# Shaping a minibinder against a bacterial pyrophosphokinase

How can a small protein grip a surface that mixes greasy side chains, acidic groups and exposed backbone? It has to cover the first while replacing the hydrogen bonds that water offers the others. This is the problem posed by a site on 2-amino-4-hydroxy-6-hydroxymethyldihydropteridine pyrophosphokinase, a folate pathway enzyme from a Bacteroidota bacterium. All structures and binding changes here are computed, and none has been checked by experiment.

The target sequence: MSADTGYSNLIYLSLGSNLGDRLKNIDAARELIWKRLGNPGVVSQVFESASWGYTSDNLFYNCCLSLTTNLDPISVMDEILDIEKILGRERGTIGYSDRLIDIDLLFFGDLILDHPRLTIPHPSIPQRRFILEPLSKIAPDLIHPEYGIAILTMLEQCKDQGAVRPI

The starting binder, 74 residues long: MYPEQKAQLVALARRVGKGVYITRPMIDEIFDALLSGDAERAVREVVEREFGDEELREALLRELFEFRKRLLAQ

Backbone model:
Amino acid sequence: MSADTGYSNLIYLSLGSNLGDRLKNIDAARELIWKRLGNPGVVSQVFESASWGYTSDNLFYNCCLSLTTNLDPISVMDEILDIEKILGRERGTIGYSDRLIDIDLLFFGDLILDHPRLTIPHPSIPQRRFILEPLSKIAPDLIHPEYGIAILTMLEQCKDQGAVRPI
Amino acid sequence: MYPEQKAQLVALARRVGKGVYITRPMIDEIFDALLSGDAERAVREVVEREFGDEELREALLRELFEFRKRLLAQ
């Protein structure tokens, strides 16, 4: 629920984790997001997917959450990257670090933006069931600003047949 | 109404207005203006209000009136 300030924007993020204690990683990210980016909204239940085709030993946990923010989109992206760095770099310094958490900006109000550092709405939403399933649980009637259709309708039309199950 | 035509308008706006903030209500207002009885004035008013860059305004107006020709030809 947006604050009555005239500057607040309701935004939606996707959280994913496929390394370590996946639930703990998601909870830590949610806490930092809500503390640093604005006023808490809602969070979906967590879903499991085998999306990446095979991998393997490392199934993803995914959820979506909402919040209202007074930050602009670029500032939101800067915060997201910093949160990912904080949580994803705790494991060590040998070579290239795997990411323990992925945070994607899905929607920023009704904004349509094509910027070198970010595209809003996130371009992959229509093709990623692991985003649409949790998102439909918290915002089924949200209208995608580019396509003009509700998230629940987008899920029904999604051609991604990968299994996505609540845990 | 007009989901395909509005999607085409969004695509046009993304292409011409890279890096510029565009909102769905703005797209809806432009679309309504394109179909209005005084489209020349209505569309110019929206574009001049919403966009500050003169080069962008001119490019958008050119593309929008070409788009209008296609809408009216249907």

The binder's first helix, the following loop and the start of its second helix face the target's strand from Leu111 to His115 and its loop around Glu146. Each trial mutates the best design so far and is compared with it.

## R14F/V20I/R24I

Binder Arg14 forms a salt bridge with target Glu146, rests on Ile112 and hydrogen-bonds to the backbone of Leu113 and Ile120. Val20 grazes the target's strand, and Arg24 bonds to target Asp110 and Pro145. What happens when R14F/V20I/R24I puts hydrophobic residues at all three?

The variant ranks far lower, with no reliable bound structure. Phenylalanine cannot pair with an acid, a plausible cost, though the mutations are not separated.

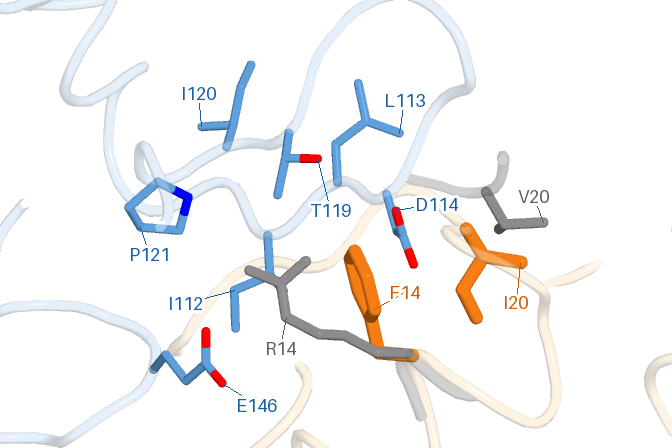
R14F and V20I overlaid on the earlier pose near Ile112, Leu113 and Glu146, with old side chains gray, new ones orange and target residues blue. Dashes in these pictures mark polar contacts in a single prediction; the text follows the consensus of the predictions, so the two can differ.

## G19H/Y21Q/R24Q

Binder Gly19 shares a backbone hydrogen bond with target Asp114, and Tyr21 lies against target Pro73, Leu111 and Leu113. How does G19H/Y21Q/R24Q fare, which changes both along with Arg24?

Computed binding goes down sharply, and the binder's placement becomes uncertain. Glutamine probably covers the hydrophobic patch less well than a ring, and histidine may not adopt glycine's backbone shape.

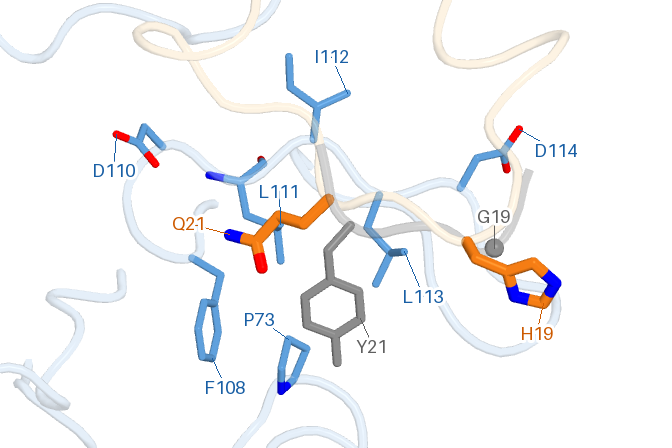
Y21Q and G19H overlaid on the earlier pose beside target Pro73, Leu111, Leu113 and Asp114.

## K18P/I22F

Binder Lys18 only brushes target Asp114, while Ile22 pairs its backbone with target Ile112. What does K18P/I22F do to this loop?

It brings a large predicted loss, with no convincing complex. Proline restricts the backbone and removes a positive charge near an acid, so it may disturb the neighboring bond from Gly19.

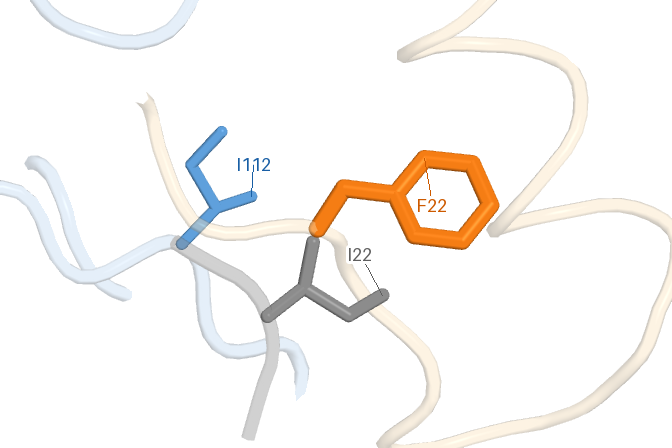
I22F overlaid on the earlier pose next to target Ile112.

## K18D/L56F

What about K18D/L56F, which reverses the binder's charge near target Asp114 and enlarges Leu56, a fourth-helix residue with no lasting target contact?

This is a much poorer predicted binder, without a dependable pose. Asp18 could repel Asp114, or Phe56 could upset the binder's own packing.

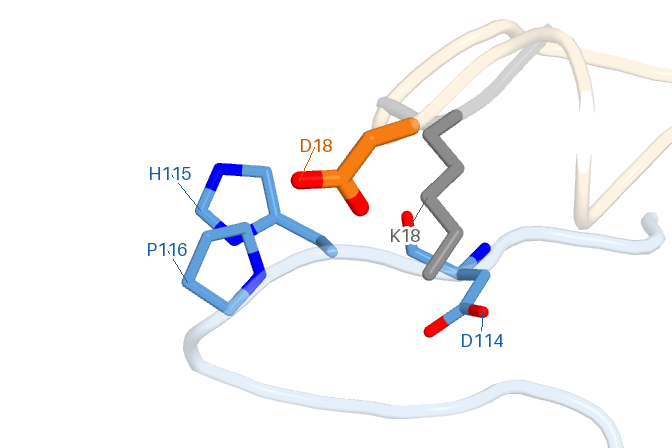
K18D near target Asp114, His115 and Pro116.

## R14M/V20D/R24E

Binder Arg14 and Arg24 reach target Glu146 and Asp110, and Val20 lies at the edge of target Ile112 and Leu113. How does R14M/V20D/R24E compare?

It ranks far lower, and no clear binding mode emerges. Trading two positive charges for two negative ones probably suits this acidic site badly.

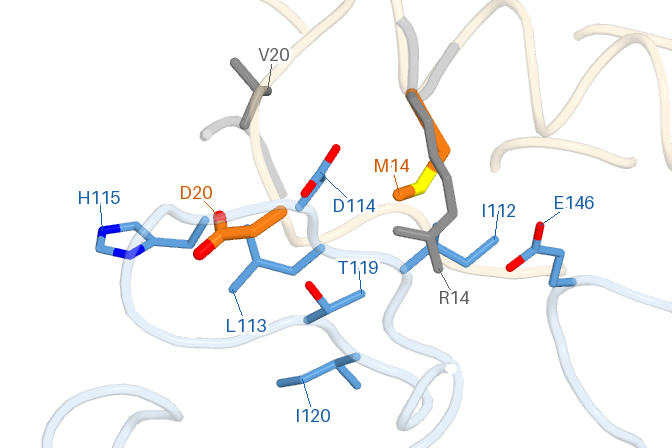
R14M and V20D overlaid on the earlier pose near target Ile112, Leu113, Asp114 and Glu146.

## R24I/P25H

Binder Arg24 bonds backbone to backbone with target Asp110, and both touches Pro145 and bonds to its backbone. Binder Pro25 leans on Asp110. What follows from R24I/P25H?

Computed binding is essentially unchanged, so the starting design stays. Ile24 loses the bond to Pro145 but still rests against it and keeps the backbone pairing. The backbones of Ile24 and His25 each gain a bond to Asp110, which may compensate. Unlike proline, histidine has a backbone NH to donate.

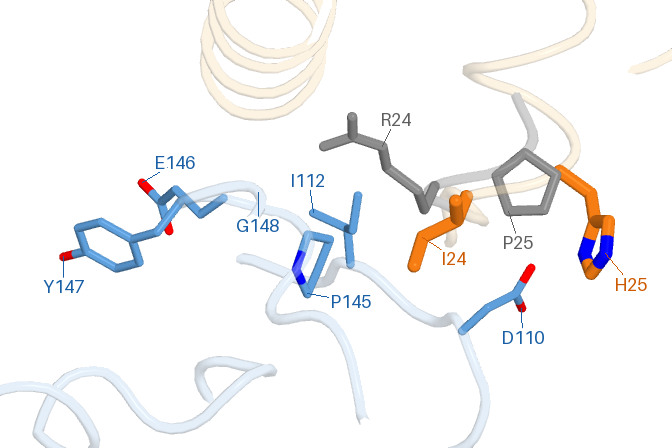
R24I and P25H beside target Asp110 and Pro145.

## K18P/Y21L

Binder Lys18 sits near target Asp114, and Tyr21 covers target Pro73, Leu111 and Leu113. Which way does K18P/Y21L move the design?

It is expected to hurt greatly, and the complex is no longer modelled with confidence. Leucine is hydrophobic but may be too small for the patch. Proline at 18 offers a competing explanation.

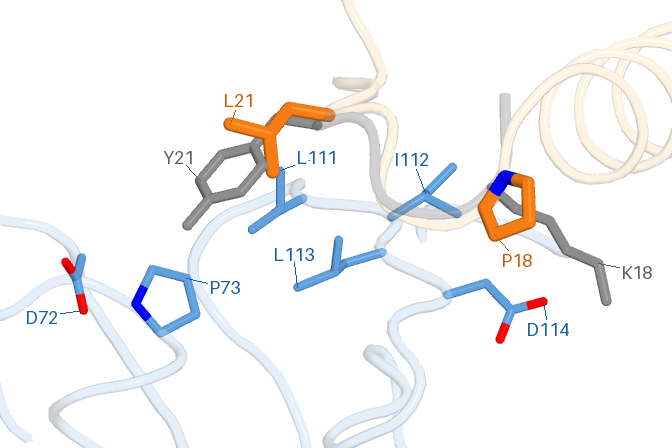
Y21L and K18P near target Pro73, Leu111, Leu113 and Asp114.

## P3L/R14K/K69E

Binder Pro3 and Lys69 make no regular target contact, whereas Arg14 engages target Ile112, Leu113, Ile120 and Glu146. What comes of P3L/R14K/K69E?

The result is a large predicted gain, and this becomes the best design so far. Leu3 now reaches target Gly148, whose lack of a side chain leaves room for close approach. Lys14 gives up the bonds to the target's backbone but keeps the salt bridge and the Ile112 contact. Glu69 stays off the interface. The new packing may contribute, but the trial cannot assign credit.

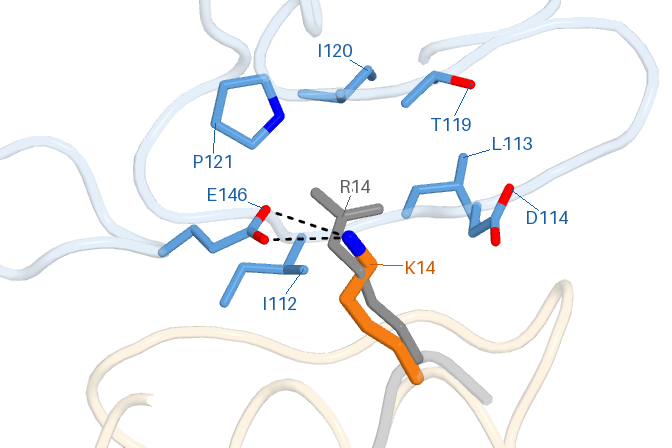
R14K among target Ile112, Leu113, Ile120 and Glu146.

## A7K/I22Y

Binder Ala7 has no consistent partner on the target, and Ile22 both touches target Ile112 and pairs with its backbone. How does A7K/I22Y do?

It ranks higher, and both mutations are carried forward. Lys7 lies against target Tyr147, where its long carbon chain can cover an aromatic surface. Tyr22 keeps the backbone bond but loses the packing. The added contact is a possible, unproven source of the gain.

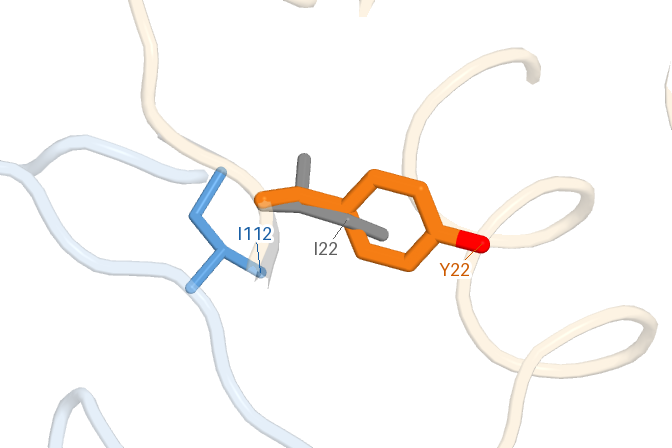
I22Y beside target Ile112.

## Y22W/I27L

Binder Tyr22 holds target Ile112 through the backbone, and Ile27 just skims the same residue. What is the effect of Y22W/I27L?

Computed binding drops steeply. Yet Trp22 keeps the bond and adds packing on Ile112, while Leu27 skims it as before. The contacts do not explain the loss.

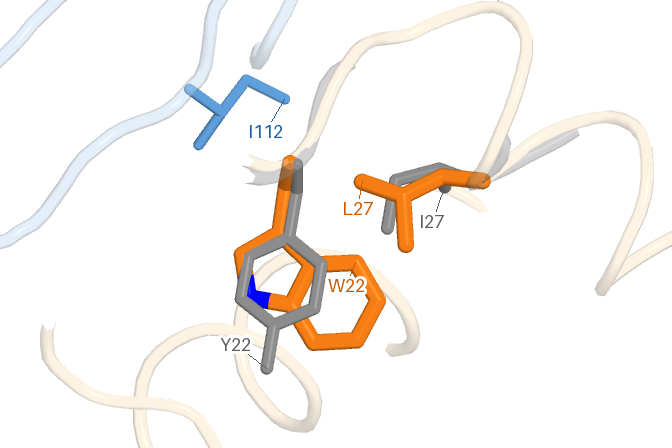
Y22W and I27L next to target Ile112.

## L3F/K18I/Y22H

Binder Leu3 touches target Gly148, Lys18 now forms a salt bridge with target Asp114, and Tyr22 pairs with the target's strand. Where does L3F/K18I/Y22H rank?

It ranks far lower and lacks a trustworthy pose. Isoleucine cannot make the salt bridge, although either new ring might also fit poorly.

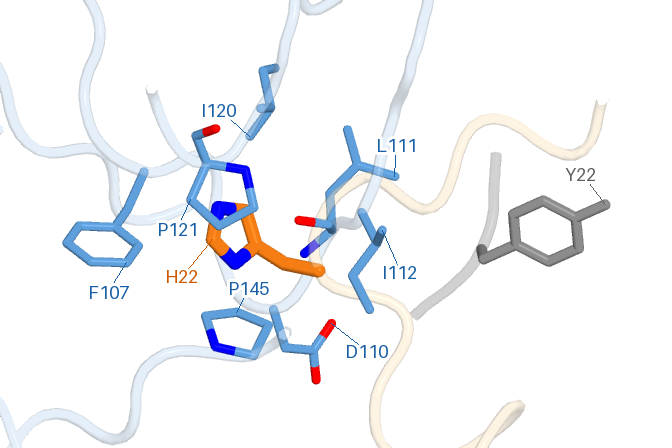
Y22H overlaid on the earlier pose near target Asp110, Leu111 and Ile112.

## K14R/Y22F

Binder Lys14 contacts target Ile112 and Asp114 and bridges to Glu146, while Tyr22 bonds to the Ile112 backbone. What does K14R/Y22F change?

Predicted binding stays about level, and neither mutation is kept. Arg14 retains lysine's contacts and regains bonds to the backbone of target Leu113 and Ile120. Phe22 preserves the strand pairing. Unless the effects cancel, neither those extra bonds nor the tyrosine hydroxyl matters much.

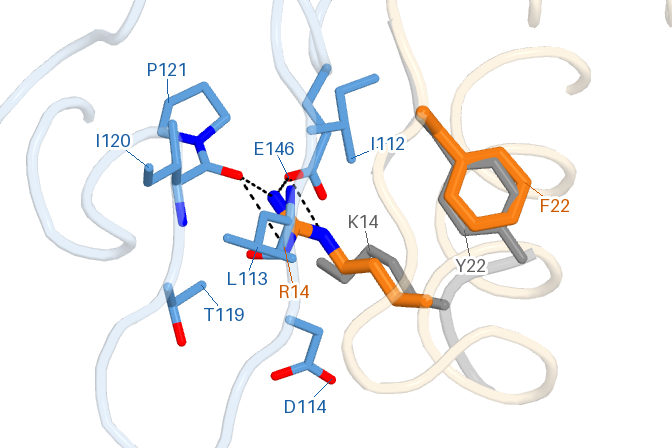
K14R and Y22F near target Ile112, Leu113, Ile120 and Glu146.

## V20I/R24Q

Binder Val20 lightly touches target Ile112 and Leu113. Arg24 rests on target Pro145 and bonds to the backbone of Asp110, Pro145 and Glu146. How does V20I/R24Q turn out?

It is a far poorer predicted binder, with no settled position on the target. Glutamine may fall short of arginine's partners, but Ile24 was tolerated alongside His25. Crowding of the loop by Ile20 is therefore also plausible.

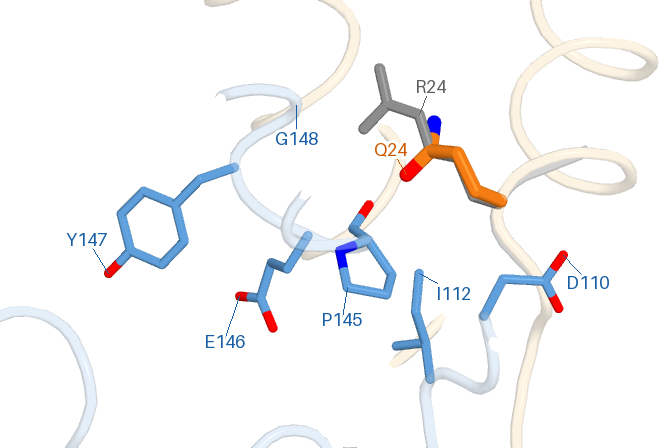
R24Q overlaid on the earlier pose near target Asp110, Pro145 and Glu146.

## L3P/K7R/K14R

Along the binder's first helix, Leu3 meets target Gly148, Lys7 meets Tyr147 and Lys14 bridges to Glu146. What happens with L3P/K7R/K14R?

A large predicted loss follows. Arg7 still lies on Tyr147, and Arg14 keeps the bridge and adds bonds to the target's backbone, but Pro3 loses Gly148. That points tentatively to position 3.

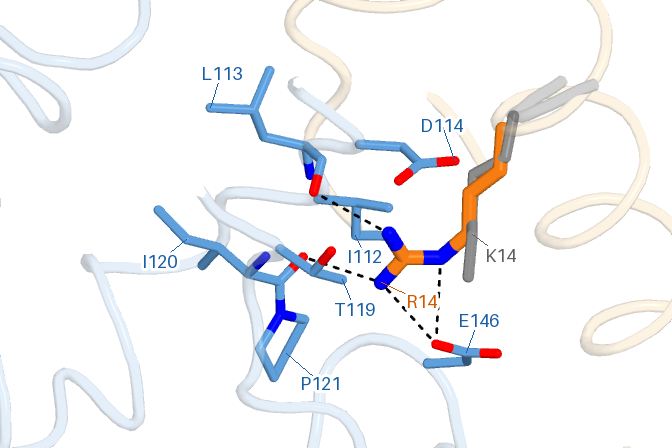
K14R beside target Ile112, Asp114 and Glu146.

## L3I/V10A/K14E

Binder Val10 sits against target Ile112 and Glu146, between the Leu3 contact with Gly148 and the Lys14 salt bridge. How does the helix respond to L3I/V10A/K14E?

These mutations are expected to hurt badly, and no firm pose is found. Glu14 would face two target acids, and Ala10 would cover less of Ile112. Either could account for the result.

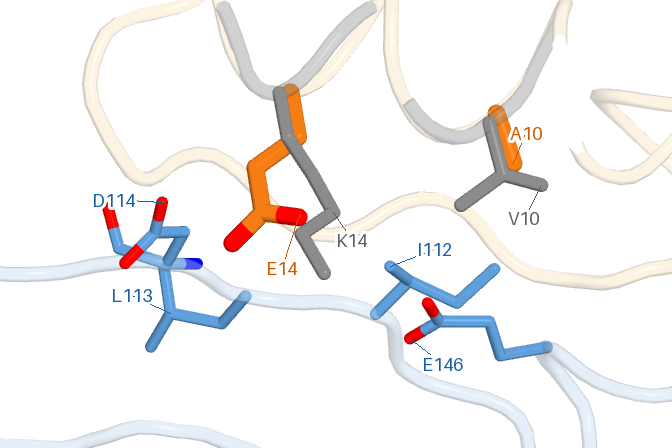
K14E and V10A overlaid on the earlier pose near target Ile112, Asp114 and Glu146.

## L3P/K14R

What does L3P/K14R do, changing the binder's partners for target Gly148 and Glu146 while leaving Lys7 alone?

Computed binding goes far down, this time without a credible complex. Because K14R made little difference when paired with Y22F, replacing Leu3 with proline is the likelier cause.

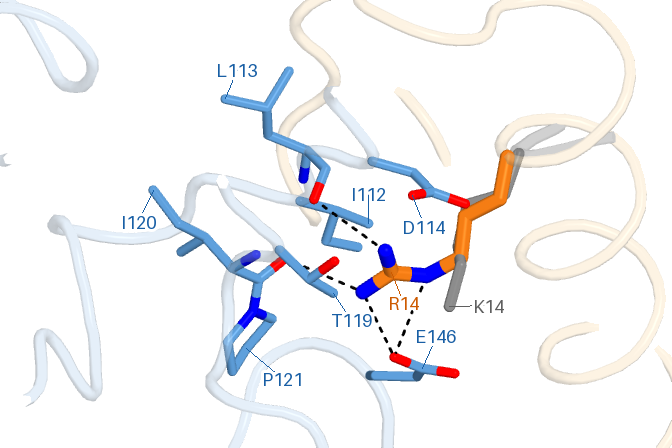
K14R near target Ile112, Leu113, Asp114 and Glu146.

## M1Q/Y2H

Binder Met1 and Tyr2 have no persistent contact with the target. What does M1Q/Y2H do at this end of the chain?

It gives a better predicted binder, which becomes the best design so far. Neither new residue engages the target steadily, so the contacts leave the gain unexplained.

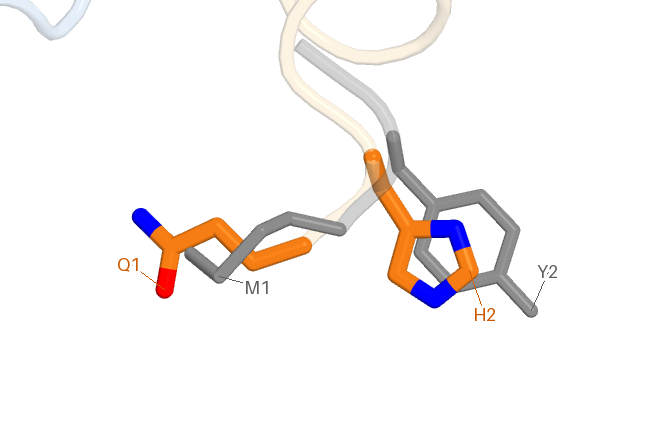
M1Q and Y2H, with no target residue close enough to be drawn.

## K7F/K14Y/K18N

Binder Lys7 rests on target Tyr147, while Lys14 and Lys18 form salt bridges with Glu146 and Asp114. What results from K7F/K14Y/K18N?

The variant ranks far lower, and its binding mode is unresolved. Neutral side chains cannot supply either salt bridge, probably leaving the target's acids poorly matched.

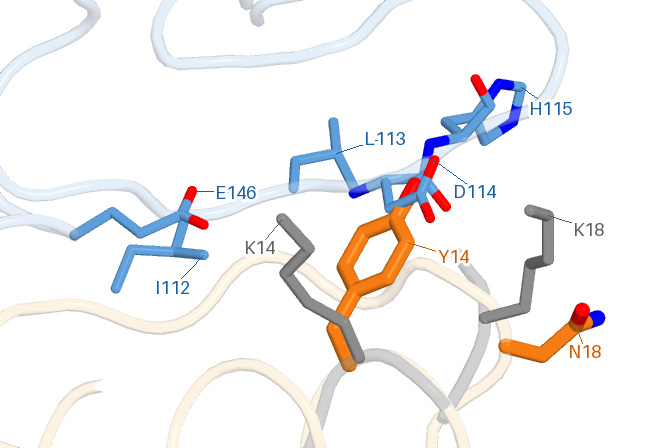
K14Y and K18N overlaid on the earlier pose near target Ile112, Asp114 and Glu146.

## What this target wants from a binder

The best design overall carries M1Q/Y2H/P3L/A7K/R14K/I22Y/K69E. It ranks far higher than the start, and its interface is confidently predicted.

The final sequence: QHLEQKKQLVALAKRVGKGVYYTRPMIDEIFDALLSGDAERAVREVVEREFGDEELREALLRELFEFRERLLAQ

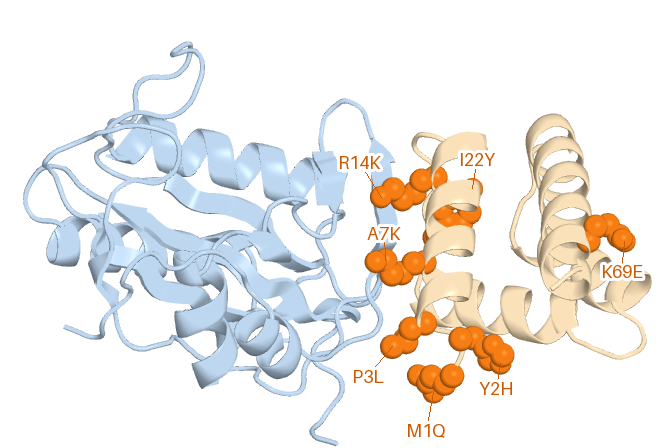
The final complex, with the target pale blue, the binder pale orange and side chains that differ from the start as orange spheres.

The predictions favor a binder that pairs with the target's backbone, through binder Gly19 to Asp114, residue 22 to Ile112 and residue 24 to Asp110. Isoleucine, tyrosine and phenylalanine can all support the bond at 22. Arginine is retained at 24, though isoleucine is tolerated there together with His25.

They also favor positive charge facing the target's acids: lysine or arginine at binder position 14 for Glu146, and lysine at 18 for Asp114. The preferred packing sets binder Tyr21 over Pro73, Leu111 and Leu113, Val10 on Ile112, Leu3 at Gly148 and Lys7 along Tyr147. Binder Thr23 and Pro25 rest against Asp110.

The predictions argue against neutral or acidic residues at 14 and 18, proline at 3, replacing Gly19, Val20 or Tyr21, and the Y22W/I27L pair. Since every trial combines mutations, these preferences are inferred for individual positions and remain tentative.